User: An aspartate on a helix of the CdiI immunity protein domain-containing protein from unclassified Nocardioides faces this nanobody's CDR2 loop. How do the two proteins meet?

Target: MIADEHPVLRTLLAAYLDQSVGEMSQAERIAEFVDTNDSSVVRQALADLDAVLSRPDPPTEEVQRLANHRLPDDTSTTAWLDSIRQAISTHSGVVEQSEPPGEGDGPRR

Starting nanobody: DVQLQESGGGLVQAGGSLRLSCAASGSISSFRMLGWWRQAPGKEREFVARILSSGIKALADSVKGRFTISIDSAENTLALQMNRLKPEDTAVYYCFAAESEEYWGQGTQVTVSS

Predicted starting complex, target first:
Amino acid sequence: MIADEHPVLRTLLAAYLDQSVGEMSQAERIAEFVDTNDSSVVRQALADLDAVLSRPDPPTEEVQRLANHRLPDDTSTTAWLDSIRQAISTHSGVVEQSEPPGEGDGPRR
Amino acid sequence: DVQLQESGGGLVQAGGSLRLSCAASGSISSFRMLGWWRQAPGKEREFVARILSSGIKALADSVKGRFTISIDSAENTLALQMNRLKPEDTAVYYCFAAESEEYWGQGTQVTVSS
Repeated sequence: MIADEHPVLRTLLAAYLDQSVGEMSQAERIAEFVDTNDSSVVRQALADLDAVLSRPDPPTEEVQRLANHRLPDDTSTTAWLDSIRQAISTHSGVVEQSEPPGEGDGPRR
Repeated sequence: DVQLQESGGGLVQAGGSLRLSCAASGSISSFRMLGWWRQAPGKEREFVARILSSGIKALADSVKGRFTISIDSAENTLALQMNRLKPEDTAVYYCFAAESEEYWGQGTQVTVSS
């Protein structure tokens, strides 16, 4: 589960993406996380998200508790977590390590 | 509206292989999530495999090592390669795509005989 296996992701969800506090947009919260943490922490958050998103079932109830965010089903949870991953990657410039780096993250030809 | 159409289902003996394809009327690479679900008679629909726009893949434990999900961007199709099929894989298989809304195909029957 996230709390035991992915402490950086736990911090991202509970401290930055808690929907019950503040009036910052999700984009602003993600920018704050990326801008206030070392690149090693940002890379670990992406690795944690990759690990969670590679599982058959997302931890929907845990995500809802950590982020105080209503997610009605596993599809919504998976899509939301993936949108966070993509936003972190785009804002920080960190890309997936399984593909060669290029001038962008476009499809291979 | 997006339309999804599955193909490649049929009858196969246990141990055999099938390849399912799902064609989309729009660009398949534009979806946040693509996948396959299946429903056996009298059971709830269950997850089989998913691929996210980020490229991350997930498979149900019951099919890991036997099924592979992929996107063919040139053909604009989602594929499910099913190897070492078992009678318990018998189901209607549905293509699924999600963006802001969820889109489902009509399903294709896969029947695995012993």

Advisor: The structures and binding outcomes here are computed estimates, and none has been measured. With each chain numbered sequentially, that aspartate is target Asp82, and it hydrogen-bonds to binder Ser54. Nearby, binder Leu52 and Ile56 rest against target Leu53, while binder Arg50 hydrogen-bonds to the backbone of target Leu53 and Arg55. This design is our first reference.

User: What does mutating binder Leu52 to His in CDR2 do?

Advisor: This variant is expected to be a weaker binder. Leucine fits against target Leu53, Thr78 and Asp82, whereas histidine yields no reliable pose. A polar ring probably suits this partly nonpolar patch less well.

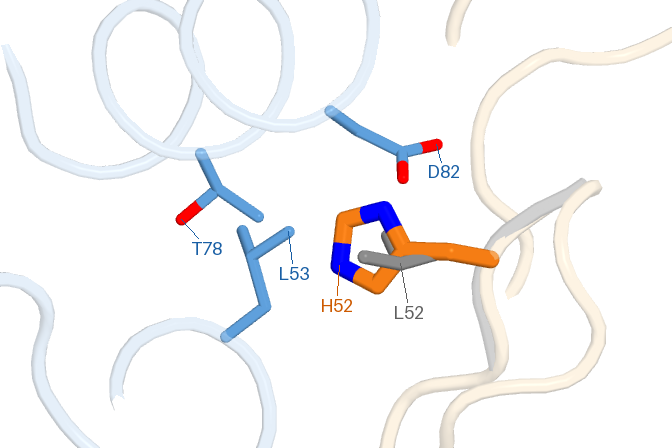
Leu52 to His is overlaid on the reference pose, with the old side chain gray, the new orange, and target Leu53, Thr78 and Asp82 blue. Throughout, dashed lines are the polar contacts of just the one model drawn; a bond that most other predictions lack is treated as absent in the text.

User: What about Ile56 to Val in CDR2 with Ala98 to Leu in CDR3?

Advisor: A much stronger binder is expected, and this becomes the reference. Val56 keeps target Leu53 and Arg85 but gives up target Asp50 and Ser54. Leu98 reaches target Thr75, where alanine had no lasting contact, and binder Ser53 gains a hydrogen bond to target Asp82. Leucine's longer reach may help, but neither mutation is isolated.

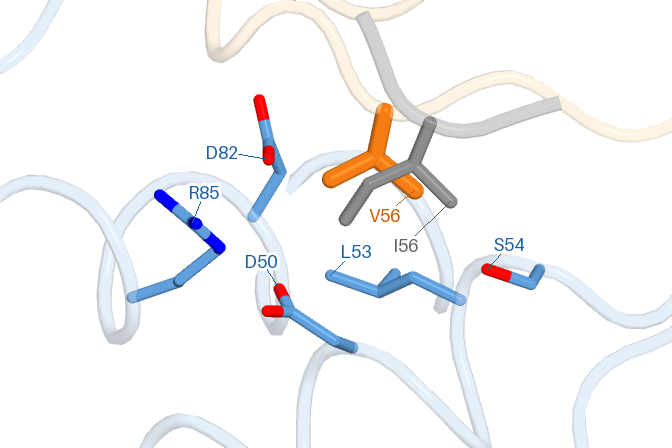
Ile56 to Val appears beside target Asp50, Leu53, Ser54, Asp82 and Arg85.

User: And Arg32 to Trp in CDR1, with Ile51 to Tyr and Gly55 to Phe in CDR2?

Advisor: That is expected to be a far weaker binder. Arg32 only grazes target Ala79, Trp80 and Asp82, and the others make no consistent contact. The variant cannot be placed reliably, perhaps because the bulky rings distort the loops.

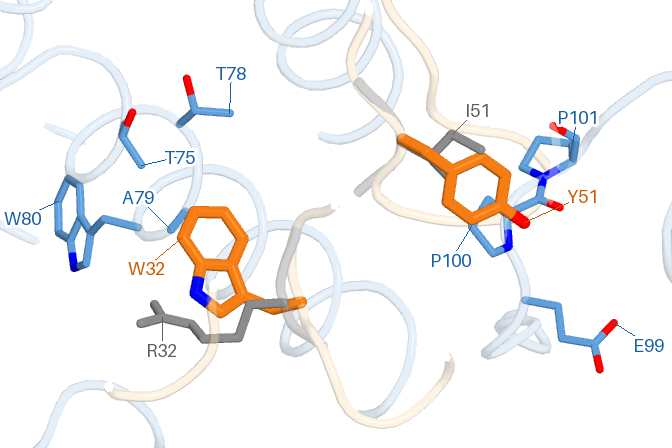
Arg32 to Trp and Ile51 to Tyr are overlaid on the reference pose near target Thr75, Thr78, Ala79 and Trp80.

User: How about Ser29 to Leu in CDR1, with Glu99 to Leu and Glu101 to Gly in CDR3?

Advisor: The variant is expected to be a stronger binder, so all three mutations join the reference. The pose shifts, but these positions have no stable target contact before or after. Shedding negative charge might help against an acidic target.

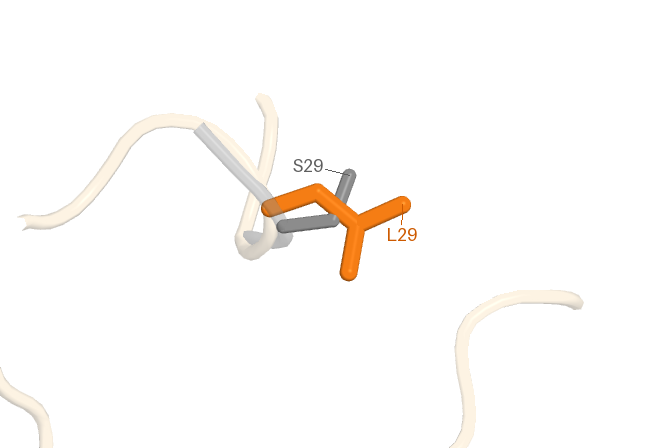
Ser29 to Leu is shown with no target residue nearby.

User: What follows from Ser53 to Gly in CDR2?

Advisor: It is expected to give a stronger binder and is carried forward. Serine hydrogen-bonds to target Asp82 and Gln86, while glycine bonds to Asp82 through its backbone. Glycine's flexibility may let the loop settle better against the helix.

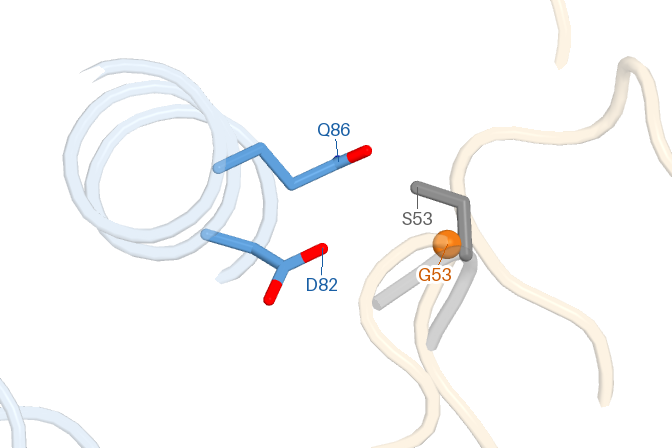
Ser53 to Gly appears with target Asp82 and Gln86.

User: And Met33 to Glu in CDR1, with Val56 back to Ile?

Advisor: A much weaker binder is expected, with no dependable pose. In the reference, Met33 lies against target Thr75 and Thr78, and Val56 against target Leu53, Ser54 and Arg85. Burying glutamate's charge seems the likelier problem, since the starting design accommodates isoleucine.

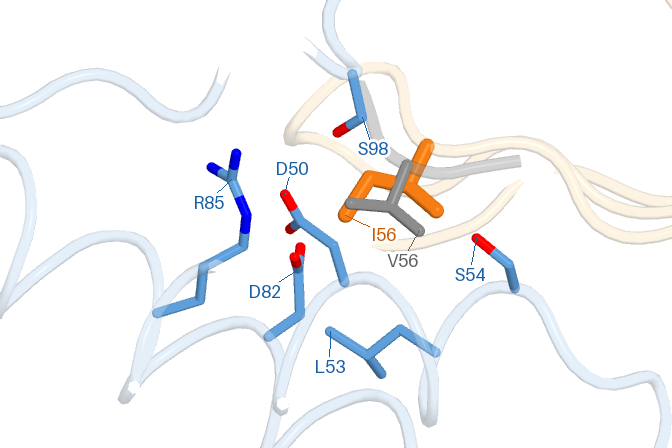
Val56 to Ile is drawn with target Asp50, Leu53, Ser54, Asp82 and Arg85.

User: What of Ile28 to Val and Phe31 to Met, both in CDR1?

Advisor: Together they are expected to make a far weaker binder. Neither position engages the target before or after, yet the pose moves and binder Arg50 loses the reference's hydrogen bond to the backbone of target Pro56. The effect looks indirect.

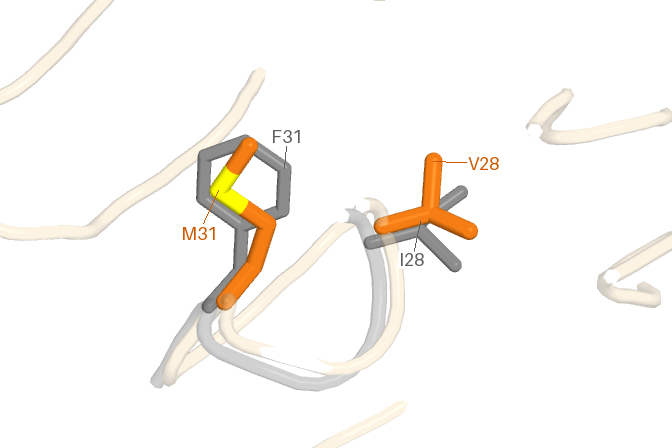
Phe31 to Met and Ile28 to Val are shown without target neighbors.

User: Suppose Ile28 to Val comes with Ser100 to Asp in CDR3?

Advisor: This too is expected to be a much weaker binder. Both positions stay off the target, and the same Arg50 bond disappears. The shared mutation suggests, without proving, that Ile28 supports the binding loops.

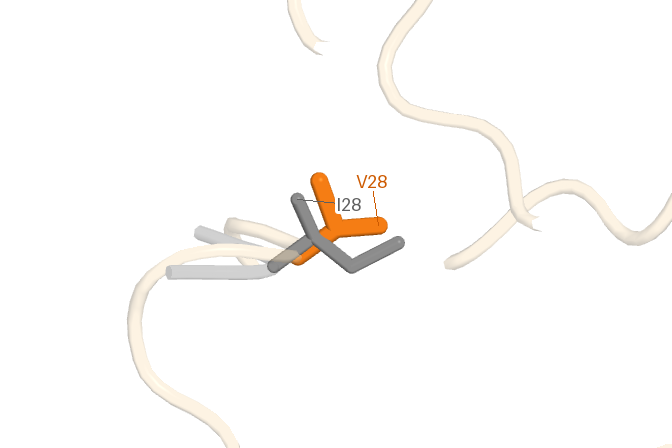
Ile28 to Val is shown with no target residue in range.

User: And Ser30 to Asp with Phe31 to Met in CDR1?

Advisor: The expectation is a far weaker binder. Neither old nor new residues hold a target contact, so contacts leave this unexplained.

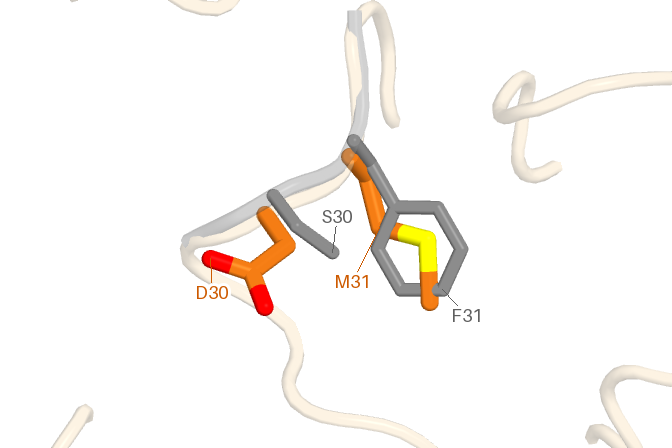
Ser30 to Asp and Phe31 to Met appear without target neighbors.

User: What about binder Arg50 to Phe and Ser54 to Trp in CDR2, plus Leu98 to Ser?

Advisor: That variant is expected to be a much weaker binder and has no trustworthy pose. Phenylalanine cannot replace arginine's hydrogen bonds to the backbone of target Leu53, Arg55 and Pro56. Tryptophan lacks the hydroxyl that serine offers target Asp82, and binder Ser98 may fall short of target Thr75. Any of these could contribute.

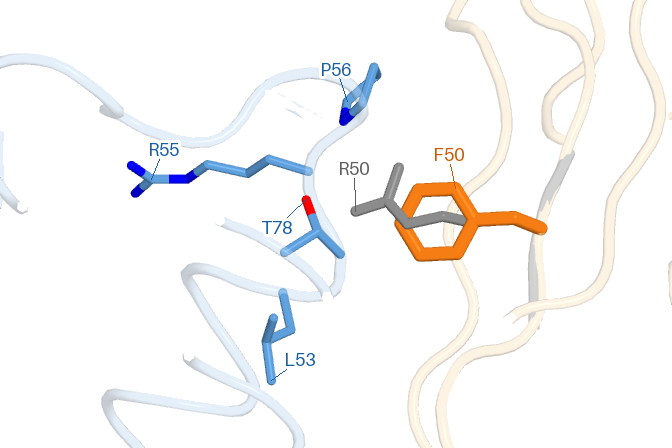
Arg50 to Phe is overlaid on the reference pose beside target Leu53, Arg55, Pro56 and Thr78.

User: How does Phe31 to Met fare with Arg32 to Leu?

Advisor: It is expected to be a comparable binder, and the reference stays. Leu32 loses arginine's faint contact with target Ala79, Trp80 and Asp82, while position 31 remains off the target. Met31 thus seems tolerable in at least this pairing.

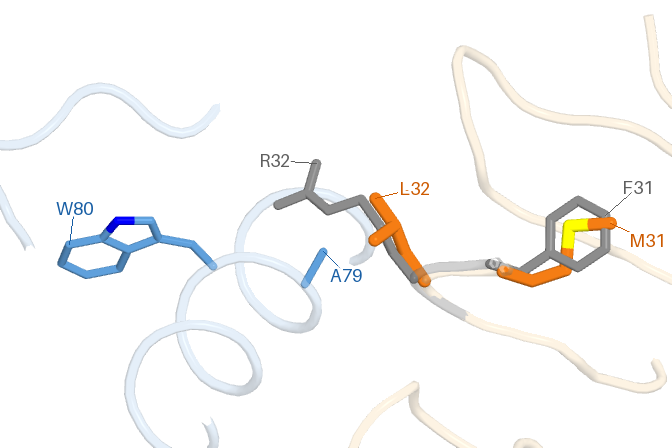
Arg32 to Leu and Phe31 to Met appear with target Ala79 and Trp80.

User: And Arg50 to Pro, Leu52 to Trp and Ser54 to Asp in CDR2?

Advisor: A far weaker binder is expected, with no reliable pose. Proline removes arginine's hydrogen-bond donors, tryptophan may crowd target Leu53 and Thr78, and aspartate may repel target Asp82. Their effects cannot be separated.

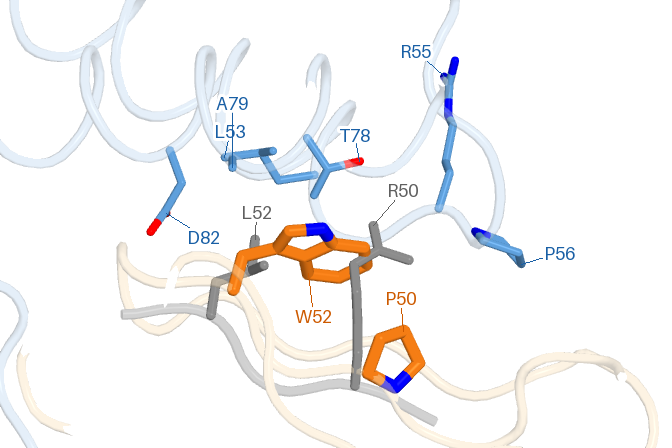
Leu52 to Trp and Arg50 to Pro are overlaid on the reference pose near target Leu53, Pro56, Thr78 and Asp82.

User: What happens with Arg32 to Lys, Leu98 to Tyr and, in CDR2, Leu59 to Ser?

Advisor: A weaker binder is expected. Lys32 and Tyr98 both settle against target Ala79, Tyr98 keeps target Thr75, and Ser59 skims target Pro56 as leucine does. The added contact does not explain the decline.

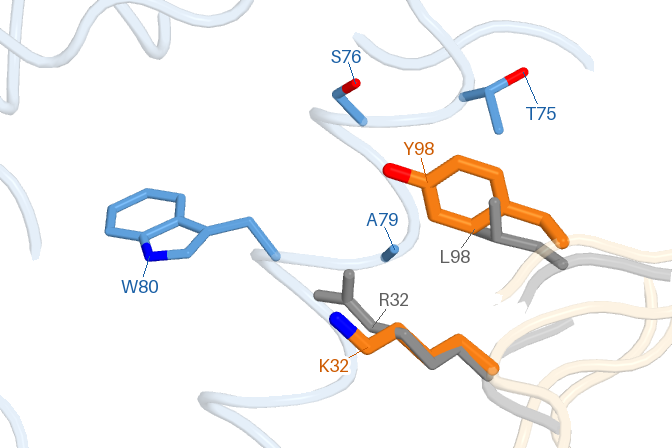
Leu98 to Tyr and Arg32 to Lys appear with target Thr75, Ser76, Ala79 and Trp80.

User: What about Arg32 to Tyr with Leu59 to Thr?

Advisor: The pair is expected to give a far weaker binder. Tyr32 loses arginine's light contacts, and Thr59 still just brushes target Pro56. Binder Arg50 loses its bond to that proline's backbone, which may contribute.

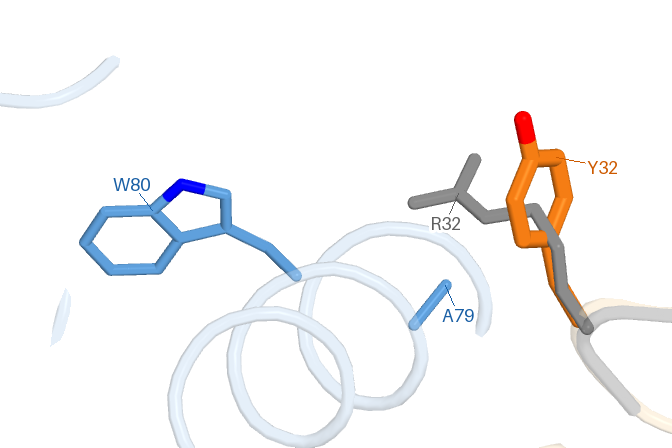
Arg32 to Tyr appears with target Ala79 and Trp80.

User: What of Arg50 to Tyr, Gly53 to Arg and Ala58 to Pro in CDR2?

Advisor: This is expected to be a much weaker binder, with an uncertain pose. Besides removing Arg50, it may strain the backbone where Gly53 meets target Asp82 and Ala58 meets target Ser54.

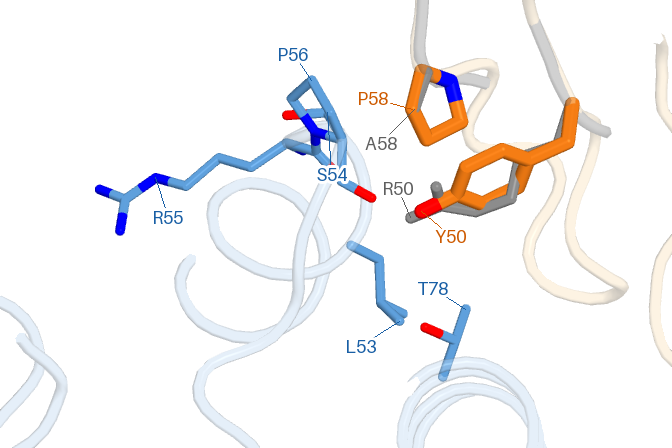
Arg50 to Tyr and Ala58 to Pro are overlaid on the reference pose near target Leu53, Ser54, Arg55 and Pro56.

User: How about Arg50 to Lys with Leu98 to Asn?

Advisor: A far weaker binder is expected, again without a dependable pose. Lysine keeps the charge but lacks arginine's broad bonding group, and polar asparagine may fit target Thr75 poorly.

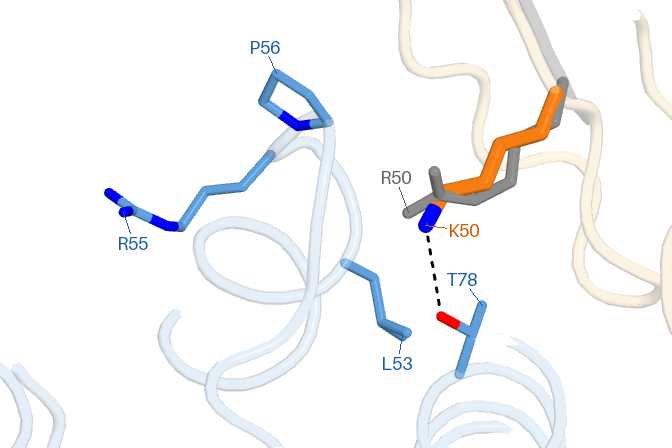
Arg50 to Lys appears with target Leu53, Arg55, Pro56 and Thr78.

User: And Met33 to Ser, Arg50 to Leu and Leu98 to Lys?

Advisor: The variant is expected to be a much weaker binder and cannot be placed reliably. It probably sacrifices both arginine's hydrogen bonds and the nonpolar cover over target Thr75 and Thr78.

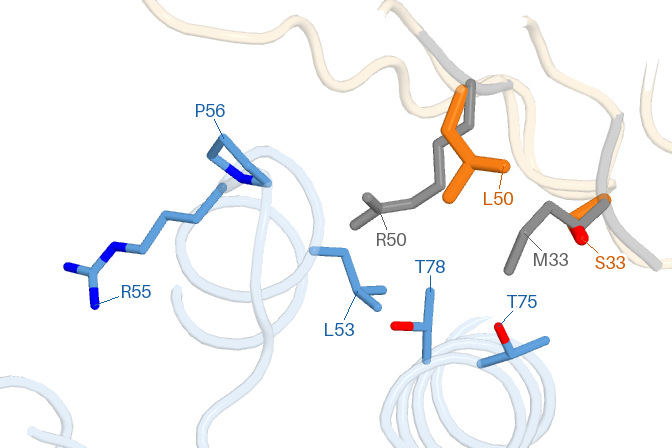
Arg50 to Leu and Met33 to Ser are overlaid on the reference pose near target Leu53, Pro56, Thr75 and Thr78.

User: What does Ser30 to Asp do alone?

Advisor: It is expected to make a weaker binder. Position 30 stays off the target, but binder Phe96 replaces Leu98 against target Thr75, suggesting an indirect rearrangement.

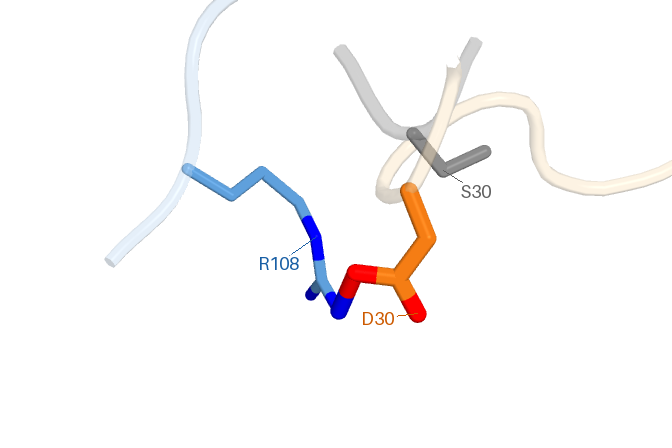
Ser30 to Asp is drawn with target Arg108.

User: Which design is best overall, and what does this target want?

Advisor: The best carries Ser29 to Leu, Ser53 to Gly, Ile56 to Val, Ala98 to Leu, Glu99 to Leu and Glu101 to Gly, and is expected to be a much stronger binder than the start.

Final nanobody: DVQLQESGGGLVQAGGSLRLSCAASGSILSFRMLGWWRQAPGKEREFVARILGSGVKALADSVKGRFTISIDSAENTLALQMNRLKPEDTAVYYCFALLSGEYWGQGTQVTVSS

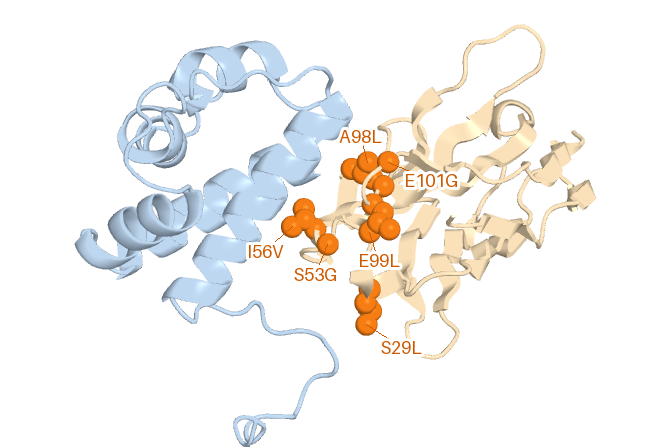
The final complex shows the target in pale blue and the binder in pale orange, with mutated side chains as orange spheres.

The predictions favor an interface led by CDR2: Arg50 bonding to the target's backbone, aliphatic Leu52 and Val56 against target Leu53, and small Gly53 and Ser54 bonding to target Asp82. Nonpolar binder Met33 and Leu98 cover target Thr75, and a less acidic CDR3 may help. The predictions disfavor histidine at binder position 52 and aspartate at 30. Combined mutations also argue against replacing Arg50, making position 33 polar or shortening Ile28.